Nanobody recognition of a LAGLIDADG domain-containing protein

A tyrosine projects from a helix at the edge of the binding site, offering a partner both an aromatic face and a hydroxyl group. It belongs to the target, a homing endonuclease LAGLIDADG domain-containing protein from Bacillales, of which this sequence may be one domain.

Target: MIDFISDFLSGGVGFSTGVLDTRKIDSNIRLLRKKEWFKKIYENNQYYSLLIGNREVRAYLQSNFRVKRMIRNEKSQAKFLLLLNKKLKI

Starting nanobody: EVQLVESGGGLVQAGGSLRLFCAASGFNTSRDLIAWLRQAPGKRREWVALIFTDDVALYAKSVKDRFTISRDNAKNTVSLQMNSLKPEDTAIYFCAKLELVGNWIHDSWGQGTQVTVSS

The two are predicted to dock like this:
């Protein structure tokens, strides 16, 4: 499920601009799952596939600032939902 | 051409209920984020409720537990059930389609329906 090699390389990687910090992303997803609105997204197969496999969605969730705002701010939640919807239509 | 038509507004006493309807044409509400917004006299327009899927809705704190947003995909409509109405809920209510344009949330809305809550 989670690529431990990618986590290891993230610790030393200034060289690969495409490498996501999977440990940080998964930690942020765990925080968001405490919120009922996000839990319902996580339990939906189509959106779950974006959370684990879509690079833009995962990069969005790597930001601690954005995730903290999403926990407390409905406009930030709506913006993330709009991003998911946009990626699902593609 | 995208069109949104709100209906169901009226005069109601405090504590009462109303159900608003949003009829959409030119797009499919099941594929878009639809919101209810409201604007009271002399105030800025504020969001009230948003529906993303049948299972996911967001509500402003001022209306949480009193209002329920829902979607009827067969009729391509979104509705807002408003219970326990207060005078401060008096406003023109707008149905809006939300979309992400660059980094900005852009909304398209109808003409609105007036809700007046008397004490």
């Amino acid at each position: 499920m989670i690529d431990f090699i990618s986590d290891f390389l993230s610790g030393g990687v200034g060289f690969s601009t495409g490498v996501l910090d999977t440990r940080k992303i998964d930690s942020n997803i765990r925080l968001l799952r405490k919120k009922e609105w996000f839990k319902k997204i996580y339990e939906n197969n189509q959106y779950y596939s974006l959370l684990i496999g879509n690079r833009e969605v995962r990069a969005y969730l790597q930001s601690n600032f954005r995730v903290k705002r999403m926990i407390r701010n409905e406009k930030s939640q709506a913006k993330f939902l709009l991003l998911l919807n946009k990626k699902l239509k593609i | 051409e995208v069109q949104l038509v709100e209906s169901g507004g009226g005069l109601v006493q405090a504590g009462g209920s109303l159900r608003l309807f949003c009829a959409a044409s030119g797009f499919n509400t099941s594929r878009d984020l639809i919101a209810w917004l409201r604007q009271a006299p002399g105030k800025r327009r504020e969001w009230v409720a948003l529906i993303f899927t049948d299972d996911v809705a967001l509500y402003a704190k001022s209306v949480k537990d009193r209002f329920t947003i829902s979607r009827d995909n067969a009729k391509n409509t979104v509705s807002l059930q408003m219970n326990s109405l207060k005078p401060e809920d008096t406003a023109i209510y707008f149905c809006a389609k939300l979309e992400l344009v660059g980094n900005w949330i852009h909304d398209s809305w109808g003409q609105g329906t007036q809700v007046t809550v008397s004490s």

The structures and all effects on binding are a prediction model's plausible estimates, and none has been measured. Residues are numbered sequentially along each chain, not by an antibody scheme.

At the start, the binder's CDR2 lies against that tyrosine, target Y47, while CDR1 reaches target N85 and K89, and CDR3 covers target K79, L82 and L83. Each round makes substitutions in the parent sequence, the best binder so far, and is judged against it.

Round 1. F52→D, D54→Q and D107→A are predicted to improve binding. In CDR2, F52 lies against target I41, Y47, L81 and N85, whereas D52 trades most of this packing for a hydrogen bond to Y47. D54 has no stable partner, but the longer, neutral Q54 hydrogen-bonds to target N44 and Q46 and rests against Y47 and L88. Position 107 makes no lasting contact either way. The new polar bonds plausibly explain the gain, and all three substitutions enter the parent sequence.

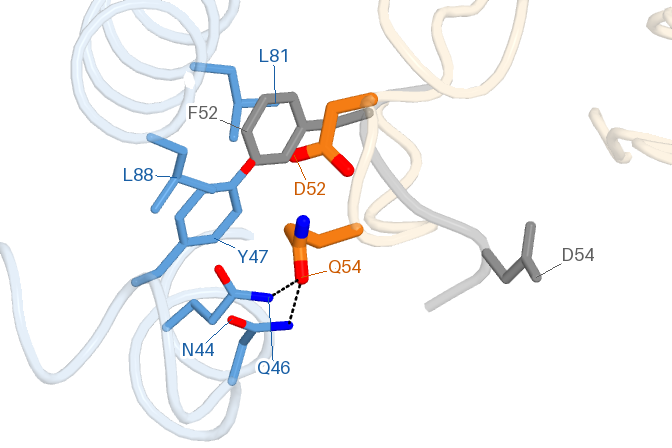
F52→D and D54→Q near target N44, Q46 and Y47, with the old binder laid onto the new pose, old side chains gray, new ones orange and target residues blue. Here and below, any dashes link polar atoms that lie close in one sampled model; some don't hold up in repeat predictions, and the text doesn't count them.

Round 2. With D32→Y, V56→W and N103→Y, predicted affinity decreases. The tyrosines give up the salt bridge from CDR1 to target K89 and the backbone hydrogen bond from CDR3 to target K79. W56 reaches target I41 and N44 but leaves L81, and the binder shifts, perhaps to accommodate the rings. The parent sequence stands.

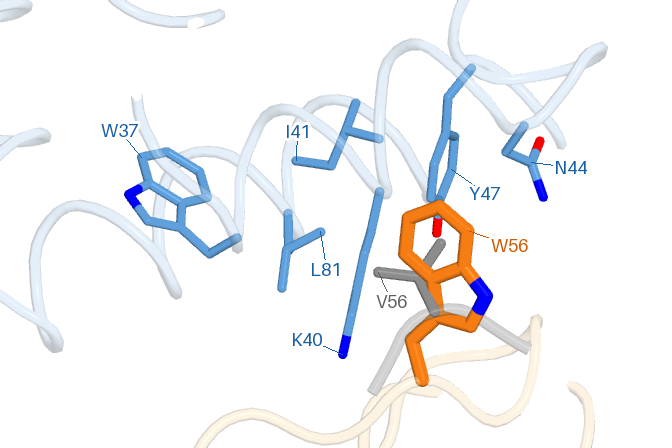
V56→W among target K40, I41, N44 and Y47.

Round 3. D32→E, L98→N and N103→Q are expected to reduce affinity. E32 preserves the salt bridge to target K89, which points suspicion toward CDR3. There, polar N98 only grazes target L82, where leucine makes a hydrophobic contact, and Q103 loses the backbone bond to target K79. None is kept.

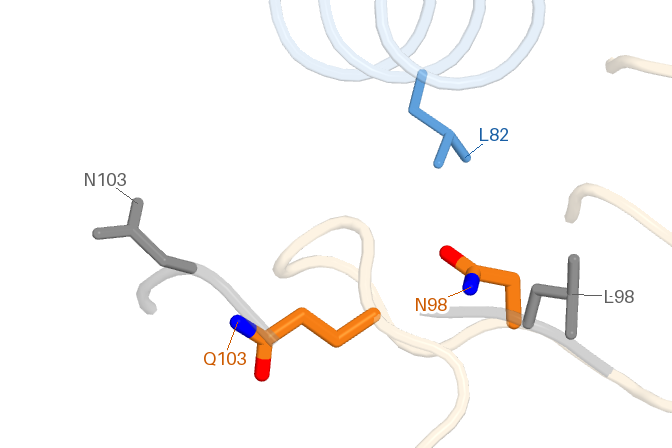
N103→Q and L98→N with target L82, the old binder laid onto the new pose.

Round 4. T29→I, D52→S and Q54→G leave predicted affinity about the same. Position 29 stays out of the interface. In a shifted pose, G54 lacks the glutamine's bonds to target N44 and Q46, but S52, T53 and the G54 backbone all hydrogen-bond to target Y47. This alternative grip on the tyrosine may offset the loss. The parent sequence is retained.

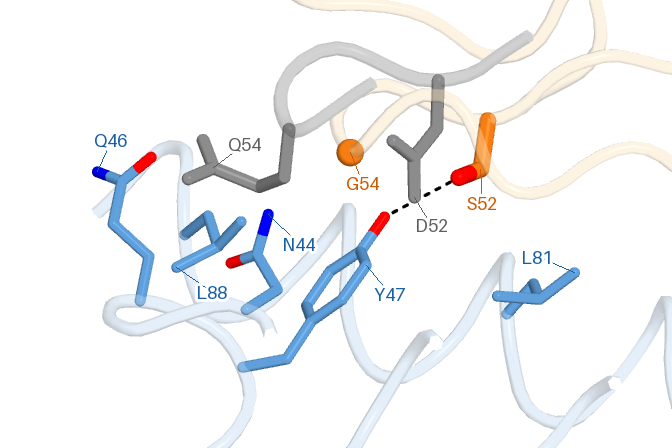
Q54→G and D52→S near target N44, Q46, Y47 and L81.

Round 5. R31→W, W104→F and I105→F make the nanobody far less likely to bind, by the model. In the parent sequence, the R31 backbone bonds to target K89, W104 has no regular partner, and I105 sits against target F4, K79 and L82. The variant cannot be placed reliably, so its contacts offer no explanation, and it is dropped.

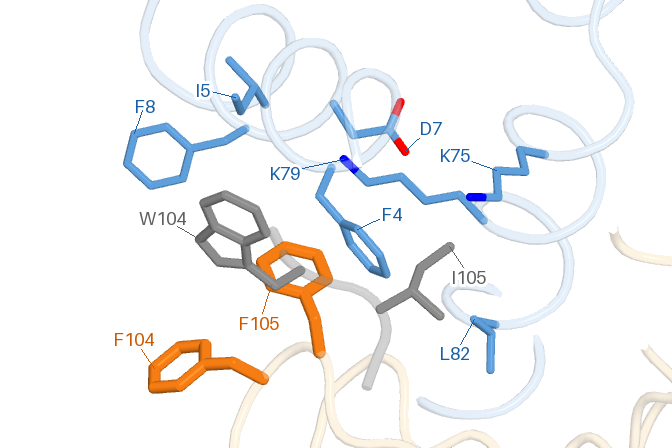
I105→F and W104→F laid onto the parent's pose, near target F4, F8, K79 and L82.

Round 6. D52→V and N103→S are predicted to impair binding. V52 touches target L81, but its side chain cannot hydrogen-bond to Y47, and neighboring binder T53 loses its bond to target N85. S103 keeps the backbone bond to target K79 and adds contacts with S6 and F8. The cost therefore seems more likely to arise in CDR2. Neither substitution is carried forward.

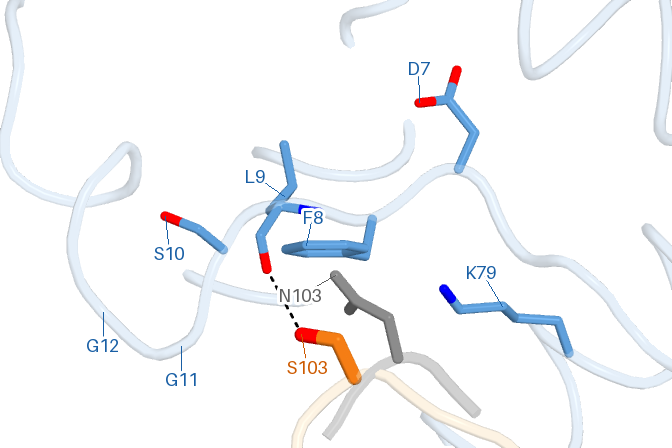
N103→S beside target K79 and the loop from D7 to G12.

Round 7. Predicted affinity decreases with V56→Y, E99→K and L100→N. Y56 bonds to the backbone of target W37 but leaves Y47, N100 hydrogen-bonds to target K79, and position 99 still only brushes target L82. Meanwhile binder L58 loses its packing against target W37 and A78. The added hydrogen bonds may not repay the disturbed packing and the cost of taking polar groups out of water. The parent sequence stays.

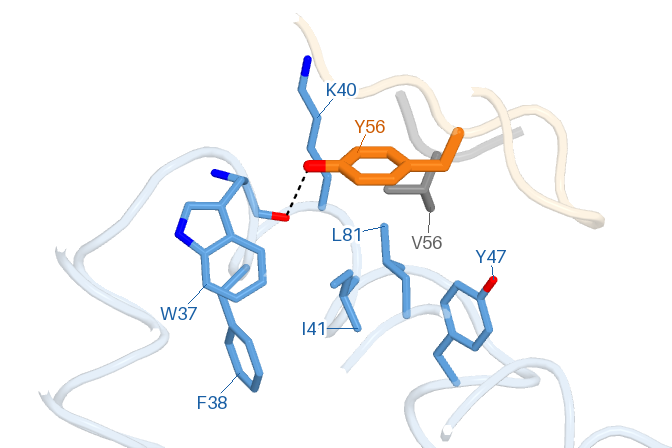
V56→Y among target W37, K40, I41 and L81.

Round 8. T53→S and V56→I are expected to enhance affinity. S53 keeps the hydrogen bond to target N85 with less bulk. I56 retains the valine's contacts with target K40, Y47 and L81 and extends to I41. One extra carbon appears to fill this largely hydrophobic patch without the disruption seen alongside tryptophan or tyrosine, although the serine may share the credit. Both join the parent sequence.

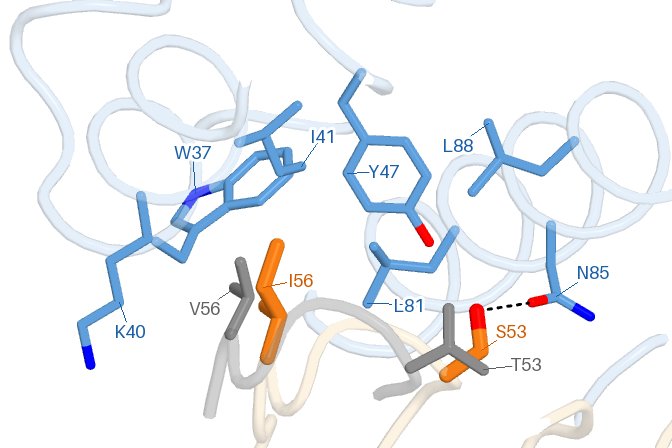
V56→I and T53→S near target K40, I41, Y47, L81 and N85.

Round 9. A57→T, L98→A and G102→D make binding more likely, by the model. L98, by now only skimming target L82, gives way to an alanine that contacts target L9. T57 scarcely reaches target K40, and D102 loses the glycine's backbone bond to target K86. Binder N103 bonds to that lysine instead, and binder W104 settles on target G11 and G12. A smaller residue at 98 may let the target's N-terminal loop lie closer to CDR3. All three substitutions are adopted.

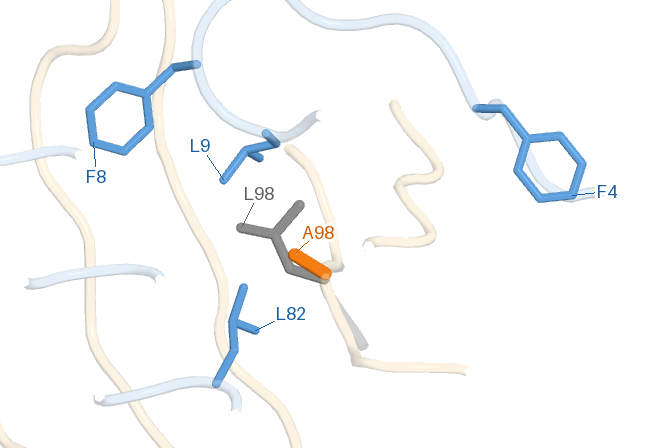
L98→A near target F4, F8, L9 and L82.

Round 10. L100→E, W104→Y and I105→T are predicted to impair binding. In the parent sequence, L100 nestles among target V13, L82, L83 and K86, while I105 contacts target L9, S10, K79 and L82 and pairs its backbone with G11. All three substituted positions disengage, and the binder moves. Polar side chains are probably poor replacements for aliphatic ones that span the target's loop and helix. The variant is set aside.

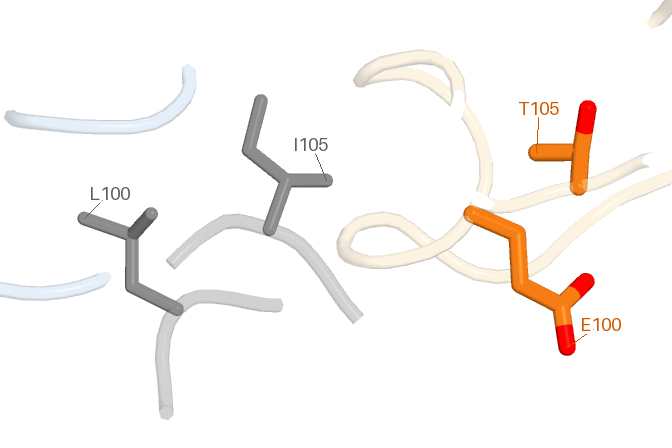
I105→T and L100→E, with the old binder laid onto the new pose.

Round 11. After D32→Q and A107→I, predicted affinity falls. Neutral Q32 cannot form the salt bridge to target K89, and binder E99 loses its own bridge to that lysine. I107 gives up the alanine's contact with target L9 and only brushes F4. Lost charge, added bulk or both could be responsible, and the parent sequence is unchanged.

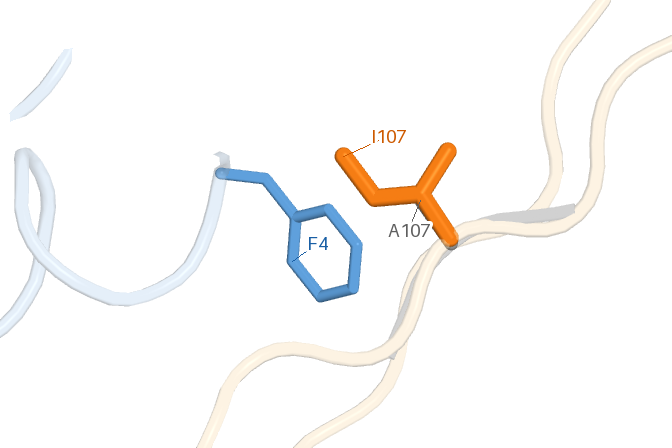
A107→I near target F4, with the old binder laid onto the new pose.

Round 12. Q54→D, A98→L and A107→T are expected to reduce affinity sharply. They replace the amide that bonds to target N44 and Q46, along with both alanines that meet target L9. No dependable pose emerges, so crowding of the target loop and a poorer fit in CDR2 remain conjectures. All three are discarded.

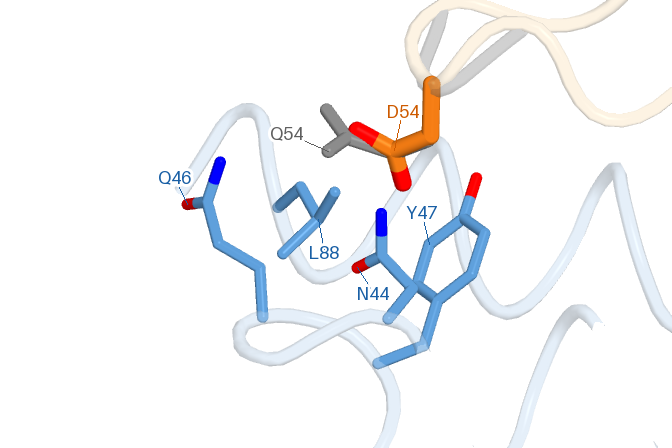
Q54→D laid onto the parent's pose, near target N44, Q46, Y47 and L88.

Round 13. With D52→K and I105→F, the model finds binding much less likely. A long, positive side chain replaces the short partner of target Y47, and a rigid ring replaces the isoleucine between target L9 and L82. The new contacts are too uncertain to read. I105→F also features in the large decline of round 5, which implicates it without isolating it. The parent sequence holds.

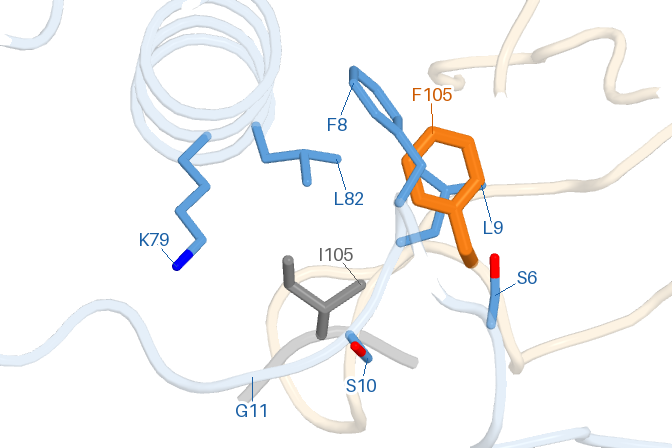
I105→F laid onto the parent's pose, near target L9, S10, G11, K79 and L82.

Round 14. Y59→H, A98→W and N103→V decrease predicted affinity. Position 59 remains at the margin of target E74. W98 spreads over target I5, F8, L9 and L82, yet binder I105 loses its backbone bond to target G11, and binder W104 leaves target G12. V103 keeps backbone pairing with target V13 but loses the bond to K86. The indole may gain its contacts at its neighbors' expense, and the variant is not kept.

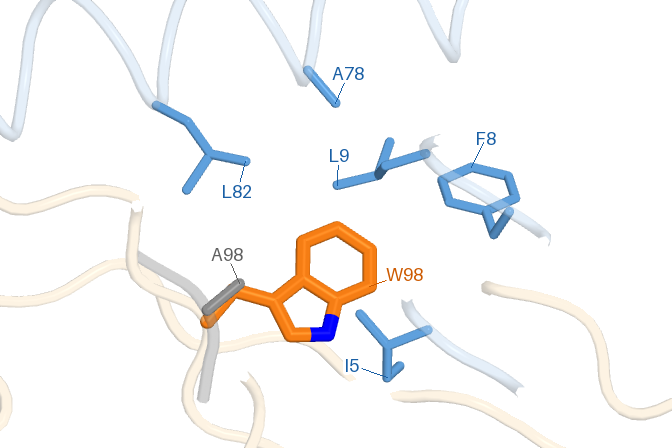
A98→W among target I5, F8, L9 and L82.

Round 15. I56→W and A96→F are predicted to impair binding severely. In the parent sequence, I56 fits against target K40, I41, Y47 and L81, and A96 lies just within reach of target L9. Either ring might crowd its surroundings, but the model gives no trustworthy arrangement in which to check this. Neither is adopted.

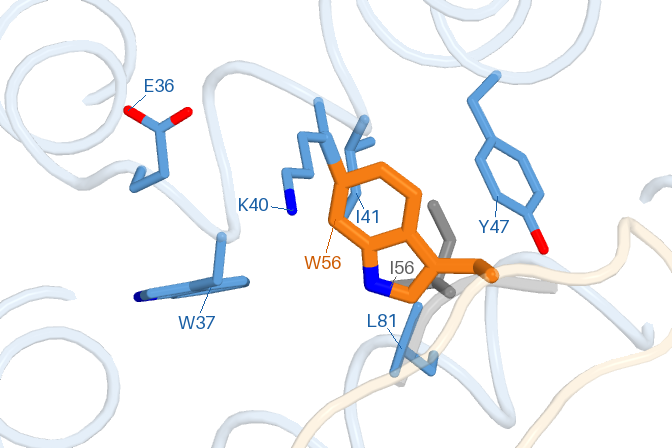
I56→W with target W37, K40, I41, Y47 and L81.

Round 16. L100→F, N103→T and I105→H bring a large decrease in predicted affinity. F100 retains only a glancing contact with target L82, T103 loses the bonds to target V13 and K86, and H105 holds neither loop nor helix. The pose changes, and framework W47 of the binder parts from target F8. The release of much of CDR3 is the likely cause, and the parent sequence remains.

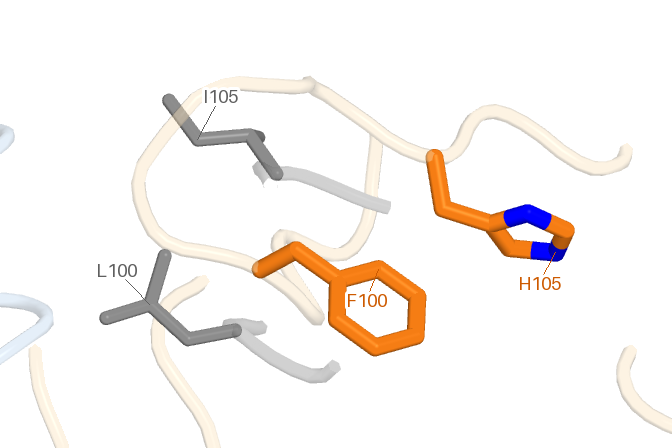
I105→H and L100→F, with the old binder laid onto the new pose.

The best design is the parent sequence established in round 9, carrying F52→D, T53→S, D54→Q, V56→I, A57→T, L98→A, G102→D and D107→A. By the model it is far more likely to bind than the starting nanobody, although confidence in its interface is only moderate.

Final nanobody: EVQLVESGGGLVQAGGSLRLFCAASGFNTSRDLIAWLRQAPGKRREWVALIDSQDITLYAKSVKDRFTISRDNAKNTVSLQMNSLKPEDTAIYFCAKAELVDNWIHASWGQGTQVTVSS

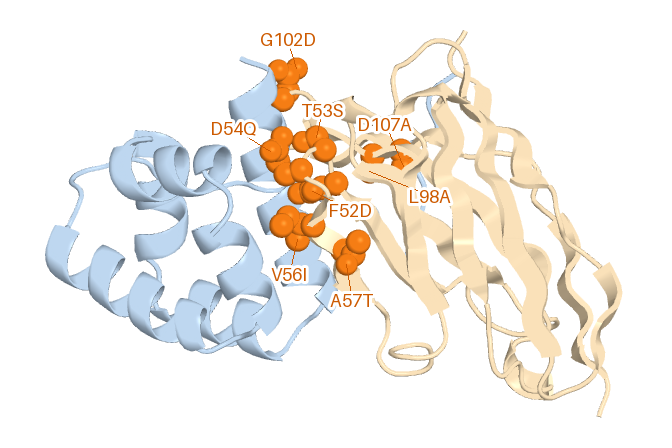
The final complex, with the target pale blue, the binder pale orange and side chains that differ from the start as orange spheres.

Because substitutions always come in groups here, the preference at each position is an inference. Around target Y47, the predictions favor a polar CDR2 with an aliphatic anchor. This means a short hydrogen-bonding residue at binder position 52, serine at 53 for target N85, and glutamine at 54 for target N44 and Q46, although a variant with S52 and G54 fares about as well. Isoleucine at 56 suits the patch formed by target I41 and L81.

Between the target's N-terminal loop and C-terminal helix, the predictions favor aliphatic binder residues L100 and I105, alanines at 98 and 107 beside target L9, and N103 bonding to target V13 and K86. Acidic D32 and E99 in the binder complement target K89. The predictions disfavor variants with aromatic rings at 56, 98, 100 or 105, polar replacements at 100 or 105, valine or lysine at 52, or a neutral residue at 32. In the model, this target prefers compact side chains that preserve its network of contacts over larger ones that simply touch more of it.